# Shaping a minibinder against a Bacteroidales DUF4468 protein

Target, a DUF4468 domain-containing protein: MKRFILIALLVLAWGTAETYAQKVTVKMQETQARLLDVTSNAYVHPLTVELIVDKTKGRIKDEWPLTKDQAETEMKGDIVNIRSYAVYMSSQKHNADVIVAATFNIKTNDEGTGYIVTVVGYPATFANWKTAEASDYEWIRMEKTLTTADREKISAIVK

Starting binder, 69 residues: GLSWAELKEIMITKLEEAKEEEGEITVETAERIGMELADLVEPDDIEAARYVFSLYEELIDIVREAENQ

The two are predicted to dock like this:
Amino acid sequence: MKRFILIALLVLAWGTAETYAQKVTVKMQETQARLLDVTSNAYVHPLTVELIVDKTKGRIKDEWPLTKDQAETEMKGDIVNIRSYAVYMSSQKHNADVIVAATFNIKTNDEGTGYIVTVVGYPATFANWKTAEASDYEWIRMEKTLTTADREKISAIVK
Amino acid sequence: GLSWAELKEIMITKLEEAKEEEGEITVETAERIGMELADLVEPDDIEAARYVFSLYEELIDIVREAENQ
């Protein structure tokens, strides 16, 4: 629930003939398009953006220290907030808009006084903003990496 | 390089091993496994990296759901 309010930038990247340039789409809550009526329901057309990976920067790996106060109070001990912080910090460091295909590791520092967030991924910039088209919705909504059977198997291990 | 199916099977194997060795799968466990998968991908293979990100993201969701229930 709370993650929908913080609008997580879900980065979907795929290549075609341009395998080193990846498109990424911000996942948005889709609503039925209607005649705009500000007194009842307001609907906005979703936007899509291309994410252009900067090949000259390559894959980055950054470590970002967090105090207990930052992680537990400011970020509410919420892994989504911690990841957003790390992506923001790495994006600023590498003069990028976002880090795509990002994976994270959060661990307690050696002193037990805070945490270290490691982020690995690819710096990218936003380009070619446009109103989403019908074809964009098909690939944005369709891709689940794990099948239902895979998810059930993994859930059984995790529990 | 490893196929996407191989990367998925490696993830599942790592989960099974971690469950046996550590007794539980936490978000920290899932994060470690995701990073290990990312390390298996050639740095210039962005499509494989994106697939690993998708596996990692779904794994984290499953683990968080288990913790909240």

The three-helix binder covers two target surfaces. One consists of strands and loops around Ala101, Phe104 and Tyr122, bordered by Arg59. The other runs from the Thr145–Leu146 loop into a helix carrying Arg151, Ile154 and Val158.

All structures and binding outcomes here are computed, and none has been checked by experiment. Each mutant is built on and compared with the reference, the best design so far.

## 1. L15F+R50L

Binder Leu15, in helix 1, rests against target Ile154 and Ile157, while binder Arg50, in helix 3, grazes target Ala101. What do phenylalanine and leucine do here?

Prediction: The pair is neutral, and the starting design remains the reference. Phe15 meets target Val158 instead, and Leu50 contacts target Leu6 and Ala101. The edits may each matter little, or they may cancel.

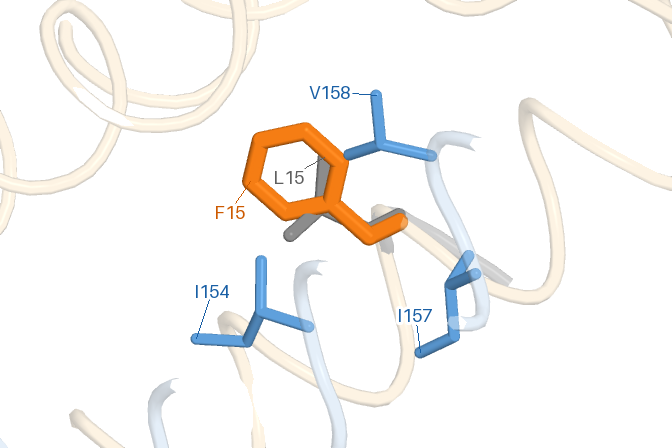
L15F beside target Ile154, Ile157 and Val158, with the old side chain gray, the new one orange and target residues blue. Dashes in these pictures mark polar contacts in a single prediction; only those that persist from model to model count as bonds in the text.

## 2. R50F

What if binder Arg50, with its light touch on target Ala101, becomes phenylalanine?

Prediction: Predicted affinity is much higher, and this mutant becomes the reference. Phe50 lies against target Val100 and Ala101, and also Lys2 and Phe4. An aromatic ring probably covers this largely nonpolar patch better than a flexible, charged chain.

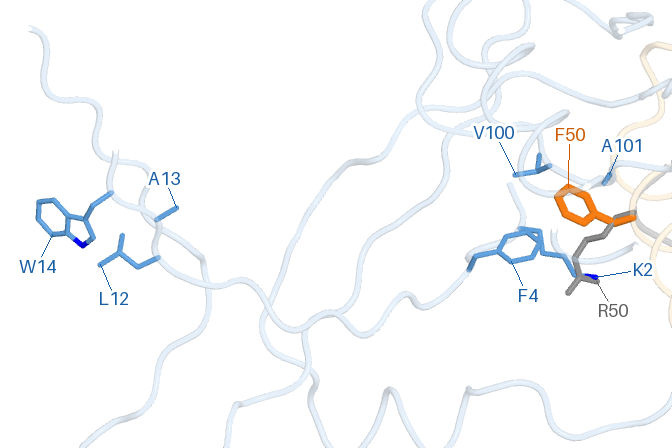
R50F with target residues including Lys2, Phe4, Val100 and Ala101.

## 3. F50D

Binder Phe50 now contacts target Lys2, Phe4, Val100 and Ala101. How does aspartate compare?

Prediction: The mutant is expected to be a weaker binder, so Phe50 stays. Asp50 keeps only a faint contact with target Ala101. A short carboxylate likely offers too little nonpolar surface and is costly to remove from water.

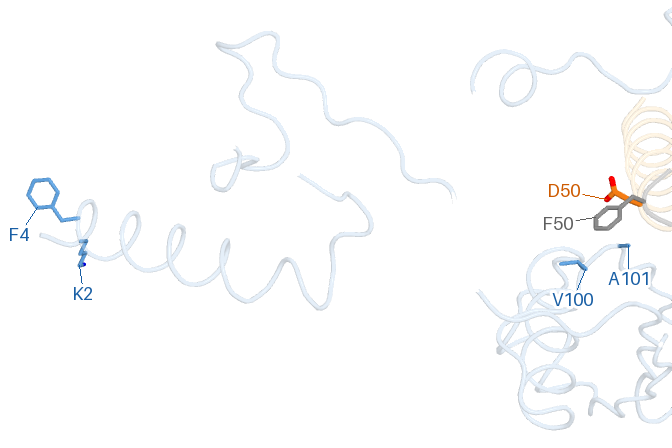
F50D with target Lys2, Phe4, Val100 and Ala101.

## 4. K19E+E42L

Binder Lys19, in helix 1, hydrogen-bonds to the backbone of target Lys159, and binder loop residue Glu42 skims target Tyr122. What follows from reversing the first charge and removing the second?

Prediction: There is a large predicted loss, and neither edit is kept. The binder cannot be placed reliably, so its new contacts are unknown. Glutamate cannot donate lysine's hydrogen bond, which may contribute, but either edit could be responsible.

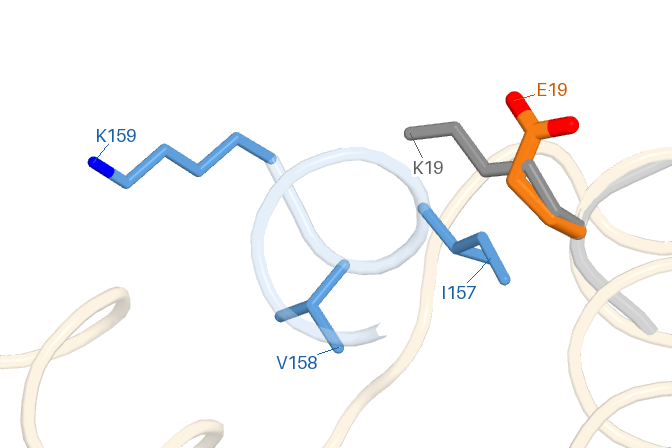
K19E, overlaid on the earlier design's pose, with target Ile157, Val158 and Lys159.

## 5. R32E+R64E

Binder Arg32, in helix 2, brushes target Asn105, and binder Arg64, in helix 3, leans on target Ile79. What if both become glutamate?

Prediction: Predicted affinity is about the same, and the reference stands. Glu32 forms a salt bridge with target Lys107, while Glu64 only grazes target Ile79 and Arg83. The new ion pair may simply offset the lost packing.

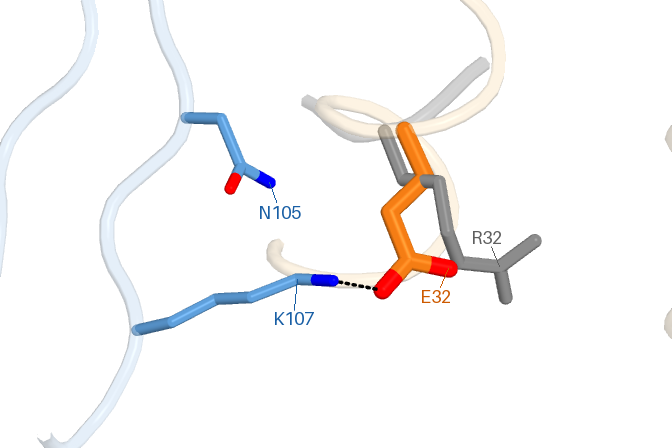
R32E with target Asn105 and Lys107.

## 6. F53I

Binder Phe53, in helix 3, sits against target Ala101. How does another hydrophobic residue, isoleucine, fare?

Prediction: The calculation strongly disfavors it, and the edit is dropped. Ile53 touches target Ala101, Ala102 and Thr103, but binder Leu15, Glu31 and Pro43 lose their respective contacts with target Ile157, Phe104 and Arg59. Isoleucine branches close to the backbone and may fit awkwardly here, shifting the whole binder.

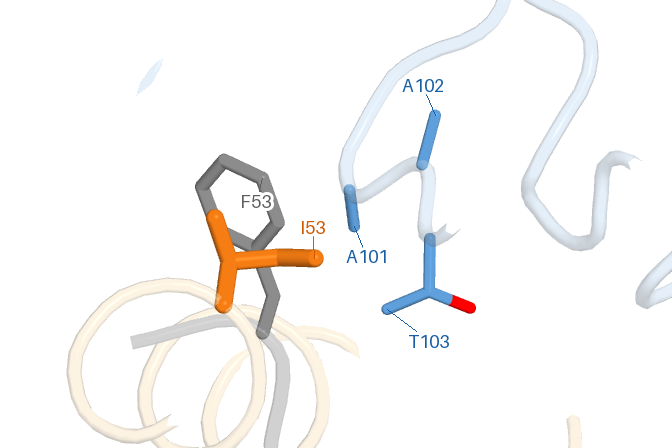
F53I with target Ala101, Ala102 and Thr103.

## 7. A38M

Binder Ala38, in helix 2, hydrogen-bonds through its backbone to target Arg59. What does the longer methionine do?

Prediction: The edit is predicted to be beneficial and joins Phe50 in the reference. Met38 keeps the backbone bond and also lies against target Arg59. Its flexible side chain plausibly adds buried surface without disturbing the existing geometry.

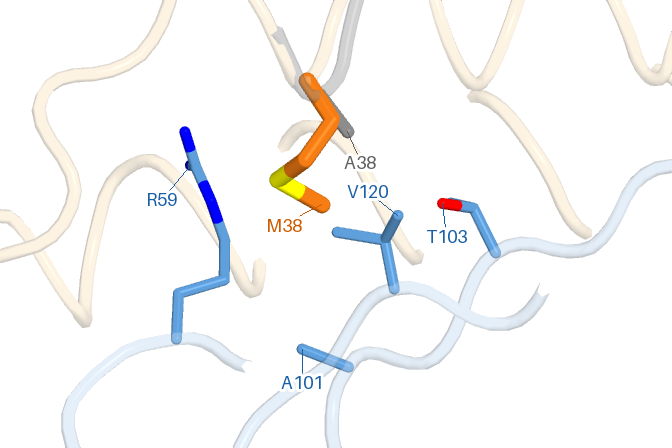
A38M with target Arg59, Ala101, Thr103 and Val120.

## 8. E16F

Binder Glu16, in helix 1, contacts target Ile157. What happens with phenylalanine beside this nonpolar residue?

Prediction: Computed affinity hardly moves, so Glu16 stays. Phe16 makes only glancing contact with target Ile157. The ring is apparently not positioned to bury much of its surface.

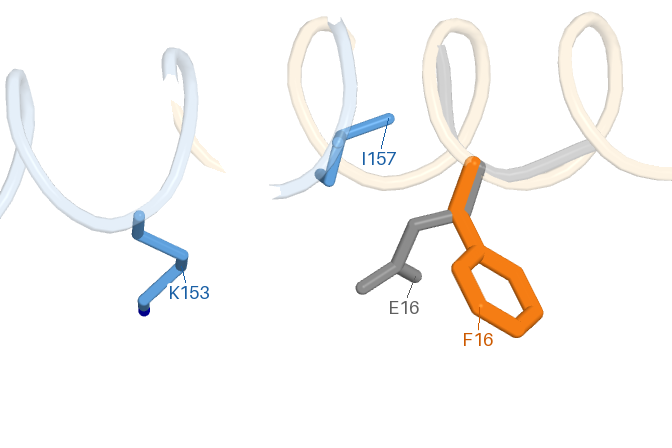
E16F with target Lys153 and Ile157.

## 9. F53S+S54Q

In binder helix 3, Phe53 meets target Ala101 and Ser54 meets target Thr145. What if the first shrinks to serine and the second grows to glutamine?

Prediction: The pair brings a predicted gain, and both edits enter the reference. Ser53 still contacts target Ala101 and adds a hydrogen bond to the backbone of Ala102. Gln54 merely skims target Lys144 and Thr145. Binder Trp4 settles onto the target's 144–146 loop, while binder Tyr51 and Leu55 lose contacts there, and binder Glu31 loses a salt bridge to target Arg83. A small hydroxyl may suit the target backbone near position 53, although neither edit is tested alone.

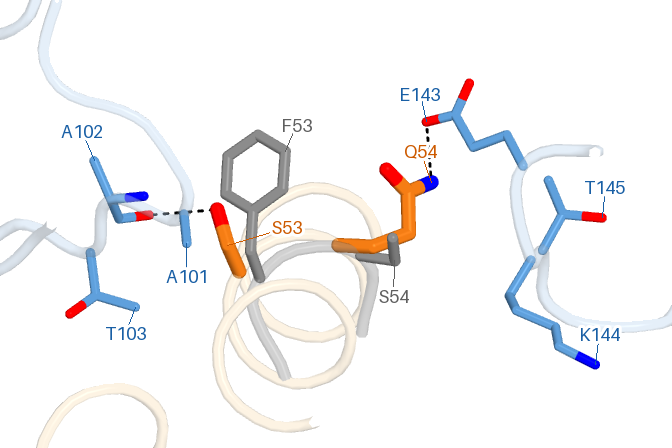
F53S+S54Q with target residues including Ala101, Ala102, Lys144 and Thr145.

## 10. I12V

Binder Ile12, in helix 1, rests on target Lys153 and Ile154. Does removing one carbon matter?

Prediction: The edit is predicted to be neutral and is not kept. Val12 only brushes target Lys153, Ile154 and Ile157, and binder Lys19 loses its packing against target Ile157. Slightly looser packing seems tolerable here.

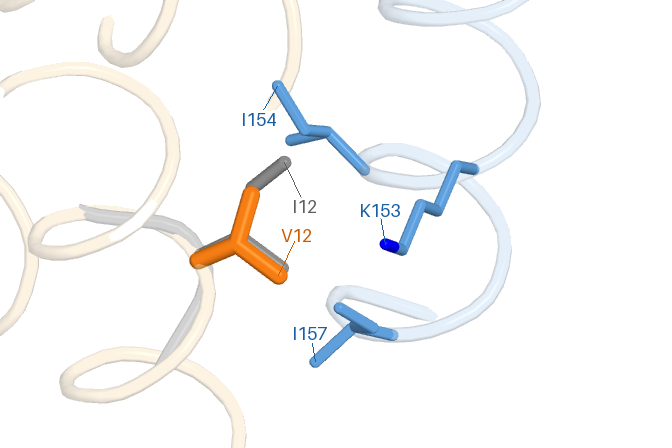
I12V with target Lys153, Ile154 and Ile157.

## 11. F50H

In the current reference, binder Phe50 covers target Val100 and Ala101. How does histidine's ring compare?

Prediction: Predicted affinity is lower, and Phe50 remains. His50 scarcely reaches target Ala101. Binder Trp4 also leaves the target's 144–146 loop, where binder Tyr51 and Leu55 regain contacts. Together with arginine and aspartate, this smaller, more polar ring suggests that the position needs a broad nonpolar face.

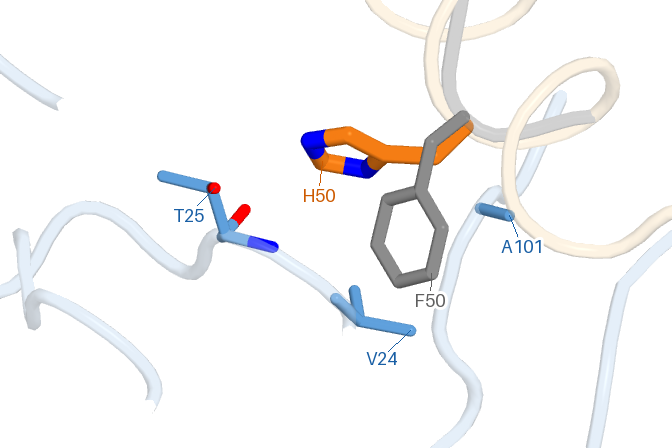
F50H, with the old binder overlaid on the new pose, beside target Val24, Thr25 and Ala101.

## 12. A66S

Binder Ala66, late in helix 3, lightly touches target Val158. What does adding a hydroxyl do?

Prediction: The calculation has no clear preference, so Ala66 stays. Ser66 grazes target Val158 and Lys159, probably too peripherally for so small a change to count.

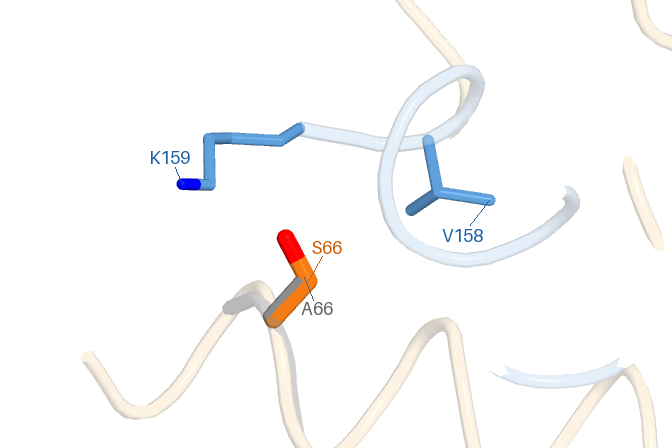
A66S with target Val158 and Lys159.

## 13. V41D+A66W

The backbone of binder loop residue Val41 hydrogen-bonds to target Arg59, and binder Ala66 just reaches target Val158. What do aspartate and tryptophan bring?

Prediction: The pair is predicted to be deleterious and is set aside. Asp41 keeps the backbone bond and adds a salt bridge to target Arg59, while Trp66 lies against target Val158 and Lys159. Binder Met35 loses contact with target Thr103. These mostly added contacts do not readily explain the result, and neither edit can be singled out.

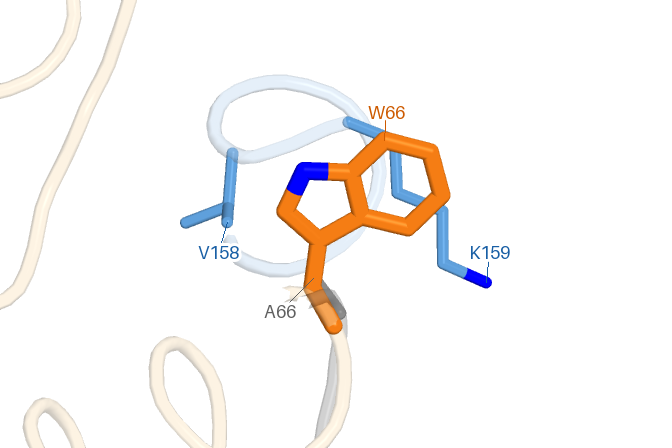
A66W with target Val158 and Lys159.

## 14. W4Y+M38N

Binder Trp4, in helix 1, spans target Lys144, Thr145 and Leu146, and binder Met38 lies along target Arg59. How do the more polar tyrosine and asparagine fare?

Prediction: A weaker binder is expected, and the reference holds. Tyr4 trades packing against target Leu146 for a hydrogen bond to its backbone. Asn38 hydrogen-bonds to target Thr103 and keeps its backbone bond to Arg59, but loses the packing there. Binder Glu42 also loses its backbone bond to that arginine. The new polar bonds may not repay these losses, though each edit's share is unknown.

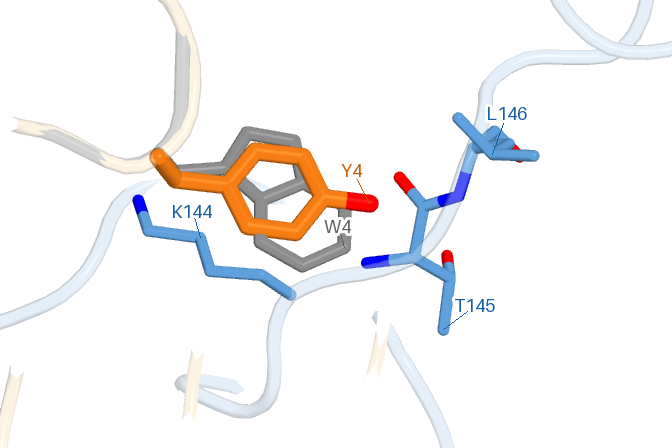
W4Y, with the old binder overlaid on the new pose, beside target Lys144, Thr145 and Leu146.

## 15. E58Q

Binder Glu58, in helix 3, contacts target Thr145 and Leu146, hydrogen-bonds to the latter's backbone and forms a salt bridge with target Arg151. What happens without its charge?

Prediction: Modelled affinity is essentially unchanged, and Glu58 is retained. Gln58 loses the salt bridge but keeps the packing and bonds to the backbones of target Lys144 and Leu146. Binder Glu57 also loses its salt bridge with target Arg83. The extra backbone bond may compensate.

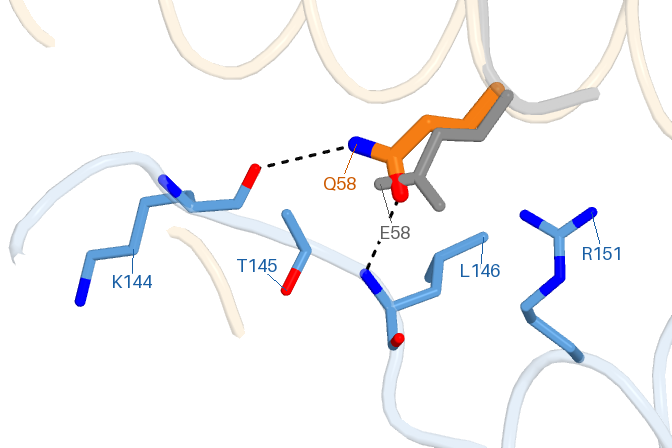
E58Q with target Lys144, Thr145, Leu146 and Arg151.

## 16. G34T

Binder Gly34, in helix 2, makes marginal contact with target Thr103. What does a threonine side chain change?

Prediction: Neither a gain nor a loss is predicted, and the reference stands. Thr34 remains just as marginal, which may explain the result. Elsewhere, binder Leu15 loses contact with target Ile154, and binder Tyr56 loses its hydrogen bond to the backbone of target Phe104, without evident cost.

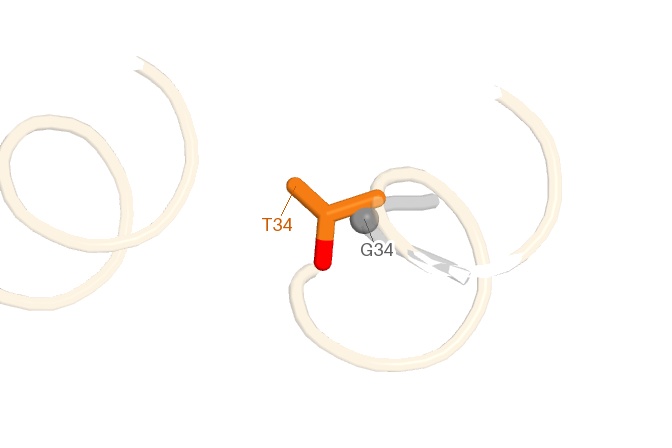
G34T, with no target residue near enough to be drawn.

## 17. E28R

Binder Glu28, in helix 2, has no consistent partner on the target. Does reversing its charge matter?

Prediction: The edit is neutral in the calculation and is not adopted. Arg28 only skims target Ile106 and Lys107, so its charge probably remains mostly in water.

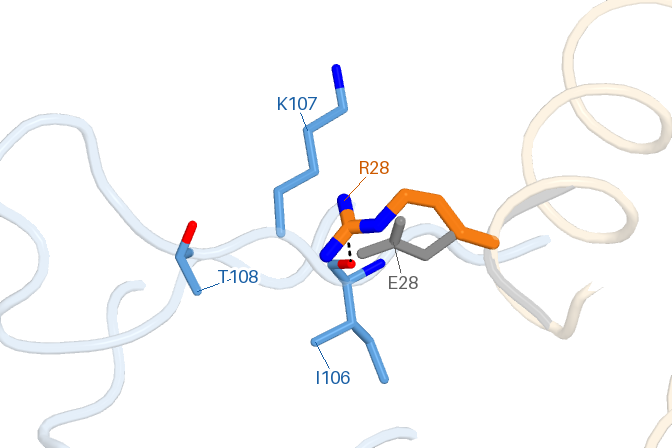
E28R with target Ile106, Lys107 and Thr108.

## What the predictions favor

The best design is mutant 9, which carries A38M+R50F+F53S+S54Q and has a much higher predicted affinity than the start, with a confidently modelled interface.

Its sequence: GLSWAELKEIMITKLEEAKEEEGEITVETAERIGMELMDLVEPDDIEAAFYVSQLYEELIDIVREAENQ

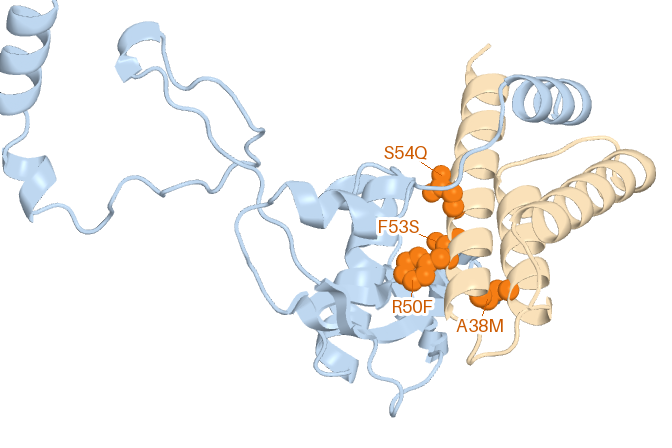
The whole final complex, with the target pale blue, the binder pale orange and side chains that differ from the start as orange spheres.

The clearest preference is for a nonpolar aromatic ring at binder position 50, over target Val100 and Ala101. Phenylalanine outranks arginine, aspartate and histidine, while leucine, tested only alongside L15F, shows no predicted gain. The calculation also favors methionine at binder position 38, against target Arg59. Binder Ser53 and Gln54 are favored as a pair, with the small serine bonding to the target backbone at Ala102.

Other contacts support the modelled interface, though most are not tested individually. Binder Met35, Ile46 and Tyr56 lay hydrophobic surface on the target's strands. Binder Trp4 and Glu58 hold the target's 144–146 loop, and binder Ile12, Leu15, Ile62 and Val63 supply aliphatic side chains around target Ile154 and Val158.

The predictions argue against charged or polar residues at binder position 50, isoleucine at 53, and the pairs K19E+E42L, V41D+A66W and W4Y+M38N. Single edits at lightly engaged binder positions 28, 34 and 66 change little, and neither mutant that gives an edited residue a new salt bridge comes out ahead. Overall, the calculation favors nonpolar cover and well-fitted side chains around target Val100, Ala101 and Arg59.